Scientist: The target is phage tail assembly chaperone G from Lactobacillaceae, possibly one domain of it: MTKRIELKLKDKNGKTKTYVQTTITARKRLEFLDFDTAARKATYNMKQFYEEEVRLVANLFANKGVTEDMIWDGMNALTMDDELQVIINAVTGADSPNWNPVDPSVLETLETVSTD

The starting antibody Fv, with its heavy chain (HC) and light chain (LC) each numbered sequentially, is: VH: QVQLQESGPGLVKPSETLSLTCTVSGGPVLSPRYDWGWIRQPPGKGLEWIGSISFVANTDYNPSLKSRVTISVDTSKNQFSLKMNSMTAADTAVYYCARLKFEFKESDEDPGQYFFDYWGQGTLVTVSS VL: QSALTQPPSVSGAPGQRVAISCTGSSAYLGDDNYVHWYQQLPRTAPKLLIYGTSKRASGVPDRFSGSQSGTSASLVITGLQPEDEADYFCQSSNLDTFVHVFGTGTKVTVL

Colleague: None of these binders has been made or tested, so every structure and binding effect is a prediction.

Scientist: What does HC P32→N do in CDR-H1?

Colleague: It is expected to enhance affinity greatly, and this variant becomes the incumbent. The proline rests against target F49. Asparagine instead hydrogen-bonds to target E53, lies against target Q85 and bonds to it through the backbone. The pose shifts too: HC L30 reaches target A94 and D95, and HC R33 meets F49, while HC F55 leaves target F35 and F49 and HC S54 loses its bond to target D36. The gain probably reflects both the new polar contacts and this reseating.

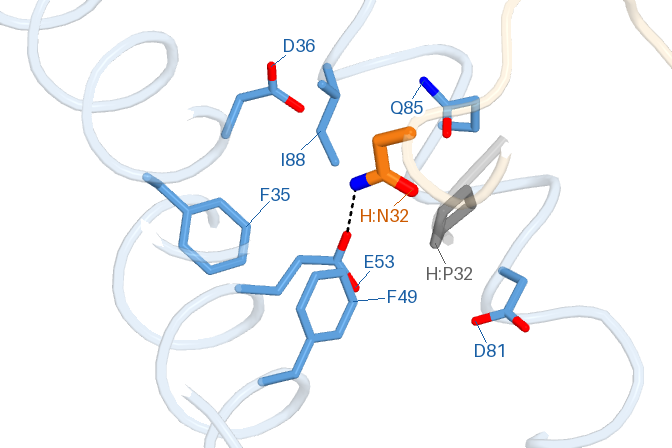
HC P32→N near target F49, E53 and Q85, with the old side chain gray, the new one orange and target residues blue. Only one of the repeated predictions is pictured each time, with dashes for its possible hydrogen bonds; the description keeps to bonds found in a majority of the models.

Scientist: On that background, what about HC A57→G/N58→Q/K105→R/Y114→P?

Colleague: The set is predicted to be advantageous and is carried forward as the incumbent. In CDR-H3, HC R105 keeps the lysine's hydrogen bond to the target T43 backbone and trades packing on target Y44 and N45 for a backbone-to-backbone bond with Y44. HC Q58 only grazes the target, position 57 stays out of contact, and HC P114 gives up a bond to the target R40 backbone. No single replacement can take the credit.

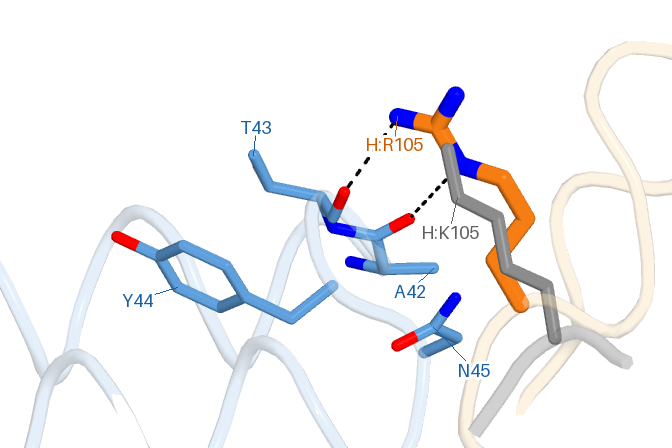
HC K105→R beside target A42, T43, Y44 and N45.

Scientist: And HC R105→T alone?

Colleague: That is expected to reduce affinity. Both hydrogen bonds to the target's T43–Y44 loop disappear, and threonine just brushes target M46. A short, branched side chain probably cannot reach as arginine does, and may also disturb the backbone pairing.

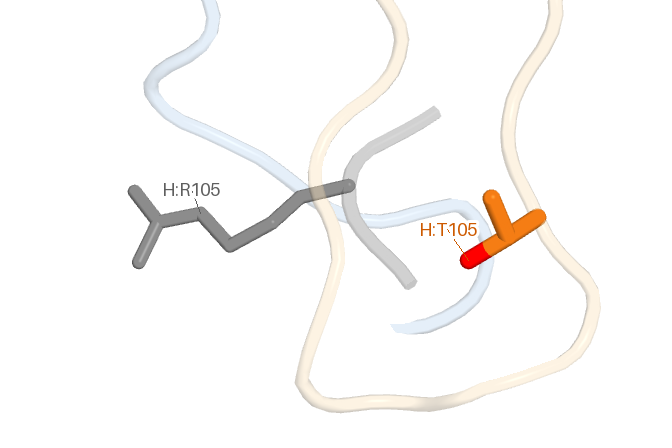
HC R105→T, with the old binder laid onto the new pose and no target residue near enough to draw.

Scientist: How does HC D35→L fare in CDR-H1?

Colleague: By the model, it is far less likely to bind. Aspartate forms a salt bridge with target R40, whereas leucine merely lies against it. HC F102 gains contact with target A39, but nonpolar packing seems a poor substitute for pairing with the arginine's charge.

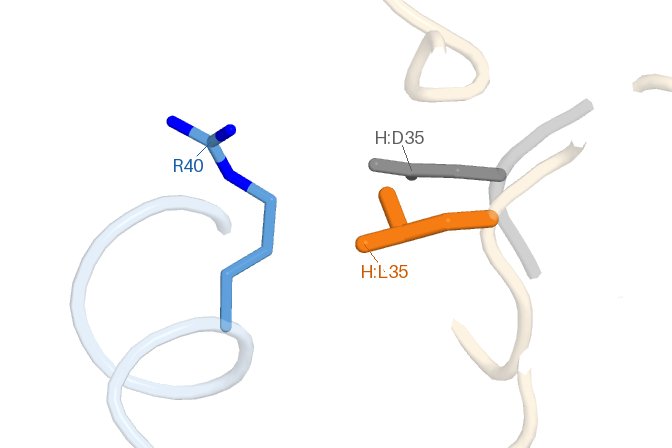
HC D35→L next to target R40.

Scientist: What happens with HC S54→H/F102→R/G112→V and LC F98→A?

Colleague: The combination is predicted to be very damaging. HC H54 adds a hydrogen bond to target D36, and HC V112 packs against target A42. However, HC R102 puts a positive charge beside target R40, and LC A98 loses the phenylalanine's contacts with target R40 and K41. Repulsion and lost packing are plausible causes, though they cannot be separated here.

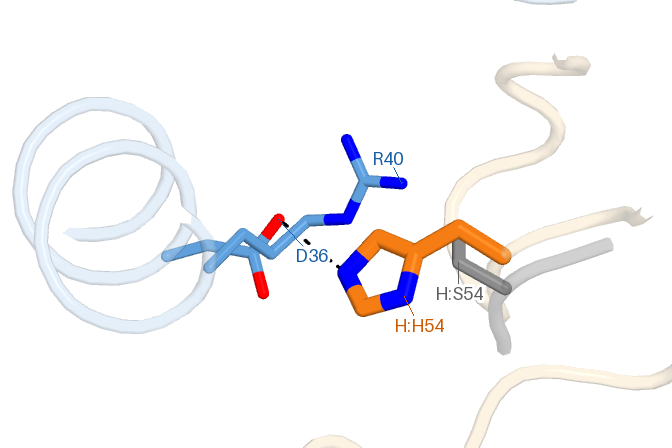
HC S54→H with target D36 and R40.

Scientist: Take HC P28→S/N32→P/R33→I/R105→K.

Colleague: A large drop in affinity is expected. Restoring proline at HC 32 exchanges the bonds to target E53 and Q85 for contact with target F49. HC I33 still touches F49 but cannot keep arginine's salt bridge to target D81. HC K105 retains only the bond with target Y44, and position 28 makes no steady contact either way. The result fits the earlier preference for HC N32, although other changes accompany its loss.

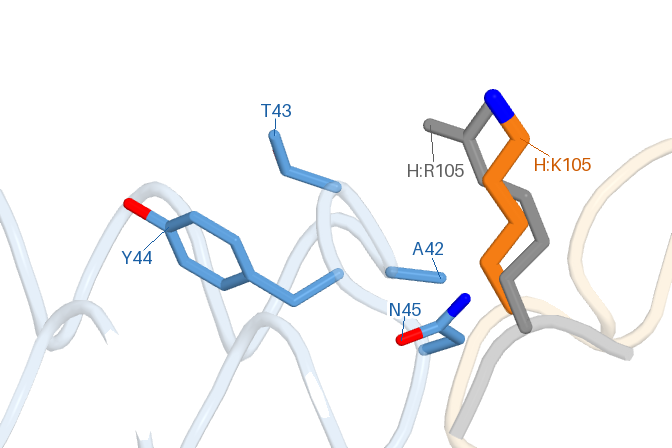
HC R105→K beside target A42, T43, Y44 and N45.

Scientist: What of HC F55→Q/D60→L/R105→L with LC F98→R?

Colleague: This variant is much less likely to bind, by the model, and its placement is too uncertain to describe new contacts. In the incumbent, CDR-H2 sets HC F55 against target I88 and A94 and pairs HC D60 with target R40. HC R105 holds the target's T43–Y44 loop, and LC F98 covers target R40 and K41. Changing them together may remove too many supports.

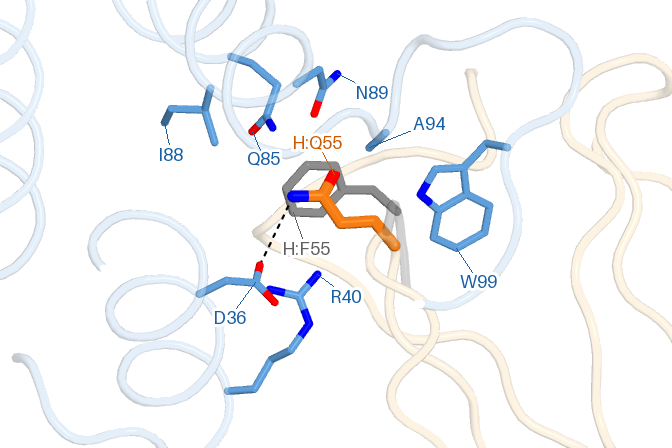
HC F55→Q with target residues including Q85, I88 and A94.

Scientist: And the single replacement HC F104→K in CDR-H3?

Colleague: It is predicted to be damaging. Phenylalanine spans target N45, M46 and F49, while lysine touches only M46. Neighboring HC R105 also loses both bonds to the target loop. The ring appears to suit this largely hydrophobic patch and may steady the residue next door.

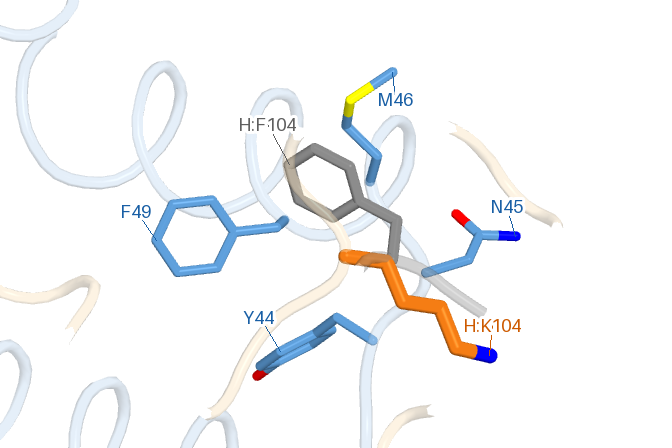
HC F104→K against target Y44, N45, M46 and F49.

Scientist: Consider HC D35→I/F102→W with LC D96→N/F98→L.

Colleague: Predicted affinity falls sharply. HC I35 trades the salt bridge to target R40 for packing, as leucine does. HC W102 moves from R40 to target A39 and F49. In CDR-L3, LC N96 gains a backbone hydrogen bond to target K41, and LC L98 still touches R40 and K41. The missing aspartate is the natural suspect, since replacing it alone is so costly.

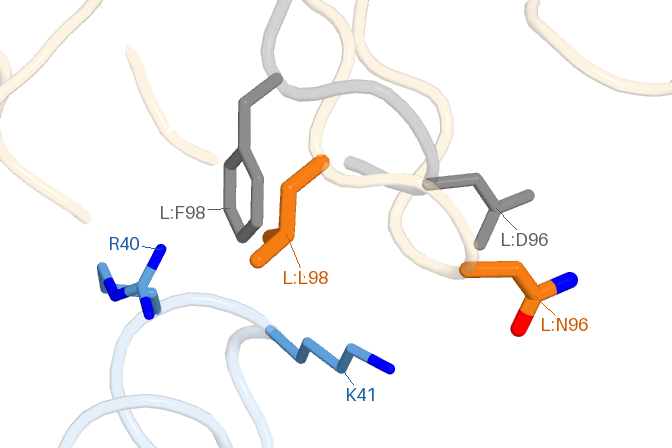
LC F98→L and LC D96→N beside target R40 and K41.

Scientist: How about HC N32→V/F55→N/D60→Y/F104→Y?

Colleague: The model makes binding far less likely. HC V32 keeps the backbone bond to target Q85 and adds hydrophobic contacts, but loses target E53. HC N55 exchanges packing on target I88 and A94 for bonds to target D36 and Q85. HC Y60 touches target R40 without a salt bridge, while HC Y104 keeps the phenylalanine's partners. The new contacts apparently do not make up for those surrendered.

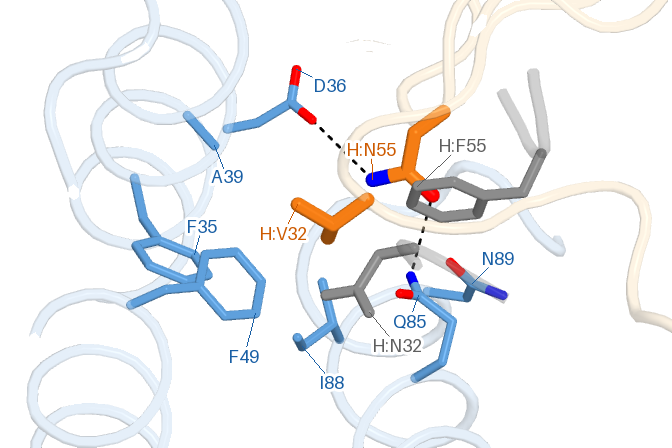
HC N32→V and HC F55→N with target residues including D36, F49, Q85 and I88.

Scientist: What comes of HC R33→Q/F55→L/F102→W/R105→L?

Colleague: It is expected to reduce affinity severely, and no reliable binding arrangement emerges. Glutamine lacks the charge that HC R33 offers target D81, and leucine cannot make arginine's side-chain hydrogen bonds at HC 105. The rings that meet target I88 and R40 are changed as well, so the cause remains uncertain.

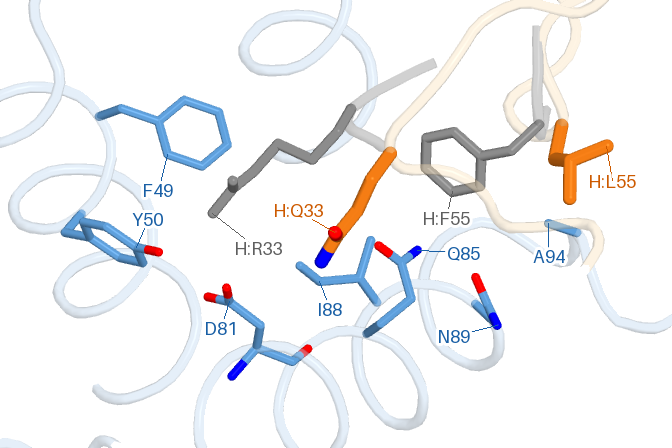
HC F55→L and HC R33→Q laid onto the earlier design's pose, near target F49, D81, I88 and A94.

Scientist: What does HC L30→R do by itself in CDR-H1?

Colleague: It is predicted to be highly damaging. Leucine sits against target N89, A94 and D95. Arginine keeps the first two and even bonds to the A94 backbone, but loses D95 and forms no salt bridge with it. A compact nonpolar side chain may fit better, though the contacts do not explain so large a penalty.

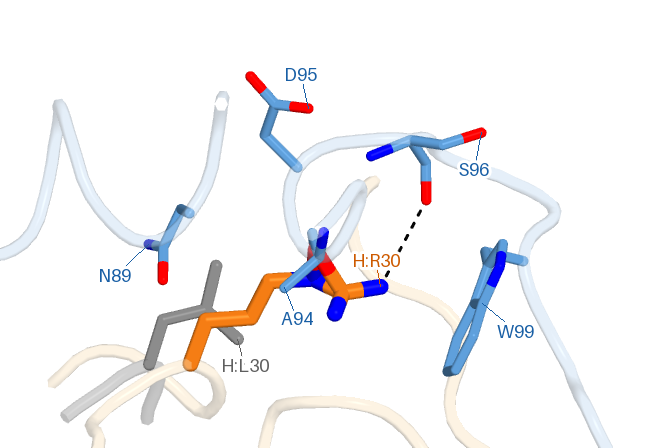
HC L30→R near target N89, A94, D95, S96 and W99.

Scientist: And HC S31→R/F55→S/F104→H/G112→S?

Colleague: By the model, this variant is less likely to bind. HC R31 gains a salt bridge to target D82, HC H104 keeps the phenylalanine's partners, and HC S112, like glycine, only skims target A42. HC S55 bonds to target D36 but leaves target I88 and A94. That lost packing may outweigh the gains, although nothing isolates it.

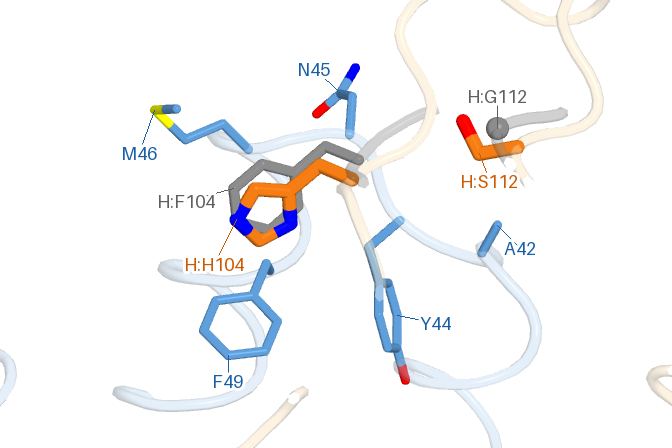
HC F104→H and HC G112→S with target A42, Y44, N45, M46 and F49.

Scientist: What about HC L30→F/S54→R/F102→W/F104→L?

Colleague: Affinity is expected to fall steeply. HC F30 retains only target N89, and HC L104 loses target N45. HC R54 forms a salt bridge with target D36 and a hydrogen bond with target T37, but brings its charge close to target R40. HC W102 extends to target A39 and F49. Poorer fit and repulsion could both contribute.

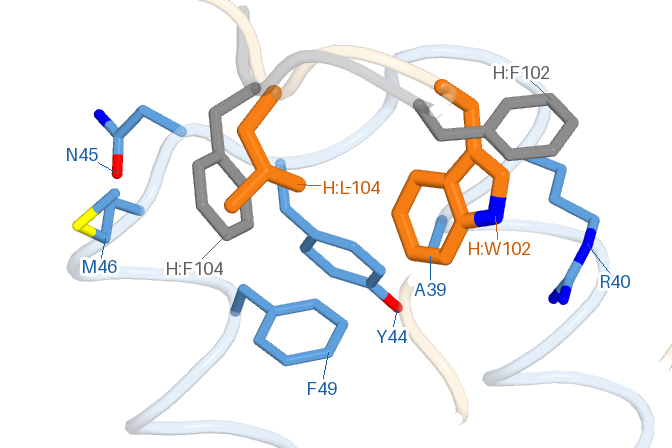
HC F104→L and HC F102→W among target residues including A39, R40, M46 and F49.

Scientist: How does HC L100→I fare in CDR-H3?

Colleague: It is predicted to be tolerated, with essentially no change, so the incumbent stays. Neither isomer makes steady contact with the target. HC R105 loses its bond to target T43, which suggests that this bond alone is not decisive.

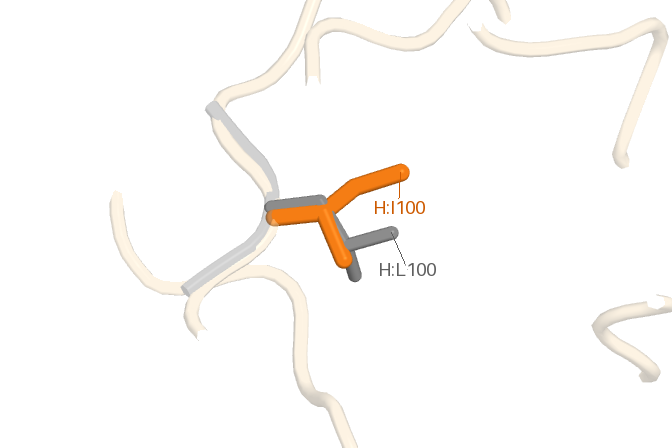
HC L100→I, with no target residue near enough to draw.

Scientist: Which design comes out best overall?

Colleague: The one carrying HC P32→N/A57→G/N58→Q/K105→R/Y114→P, which has a confidently modelled interface and is predicted to bind far better than the start: VH: QVQLQESGPGLVKPSETLSLTCTVSGGPVLSNRYDWGWIRQPPGKGLEWIGSISFVGQTDYNPSLKSRVTISVDTSKNQFSLKMNSMTAADTAVYYCARLKFEFRESDEDPGQPFFDYWGQGTLVTVSS VL: QSALTQPPSVSGAPGQRVAISCTGSSAYLGDDNYVHWYQQLPRTAPKLLIYGTSKRASGVPDRFSGSQSGTSASLVITGLQPEDEADYFCQSSNLDTFVHVFGTGTKVTVL

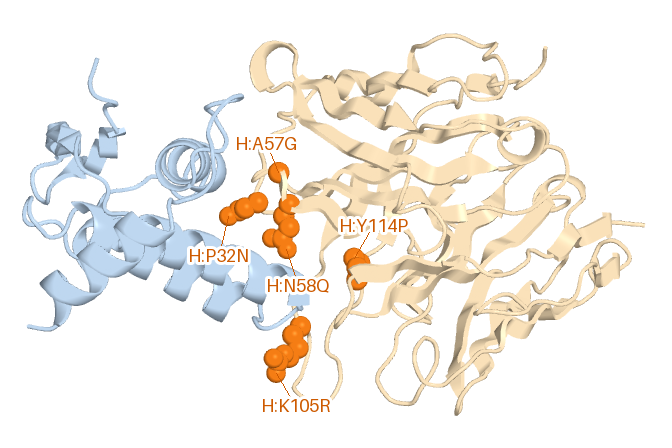
The final complex, with the target pale blue, the binder pale orange and side chains that differ from the start as orange spheres.

Scientist: So what does this target want from a binder?

Colleague: The predictions favor acidic partners for target R40, most clearly HC D35, with HC D60 forming a second salt bridge. They favor a polar asparagine at HC 32 facing target E53 and Q85, leucine at HC 30 against target N89, A94 and D95, and a ring at HC 104 over target M46 and F49. At HC 105, long arginine suits the target's T43–Y44 loop better than threonine.

With less certainty, because they change only in combinations, the predictions support keeping HC R33 for target D81, HC F55 for target I88 and A94, and HC F102 and LC F98 around target R40. They argue against stripping the acids from R40, placing positive charge beside it, putting arginine at HC 30 or lysine at HC 104, and trading established packing for extra hydrogen bonds.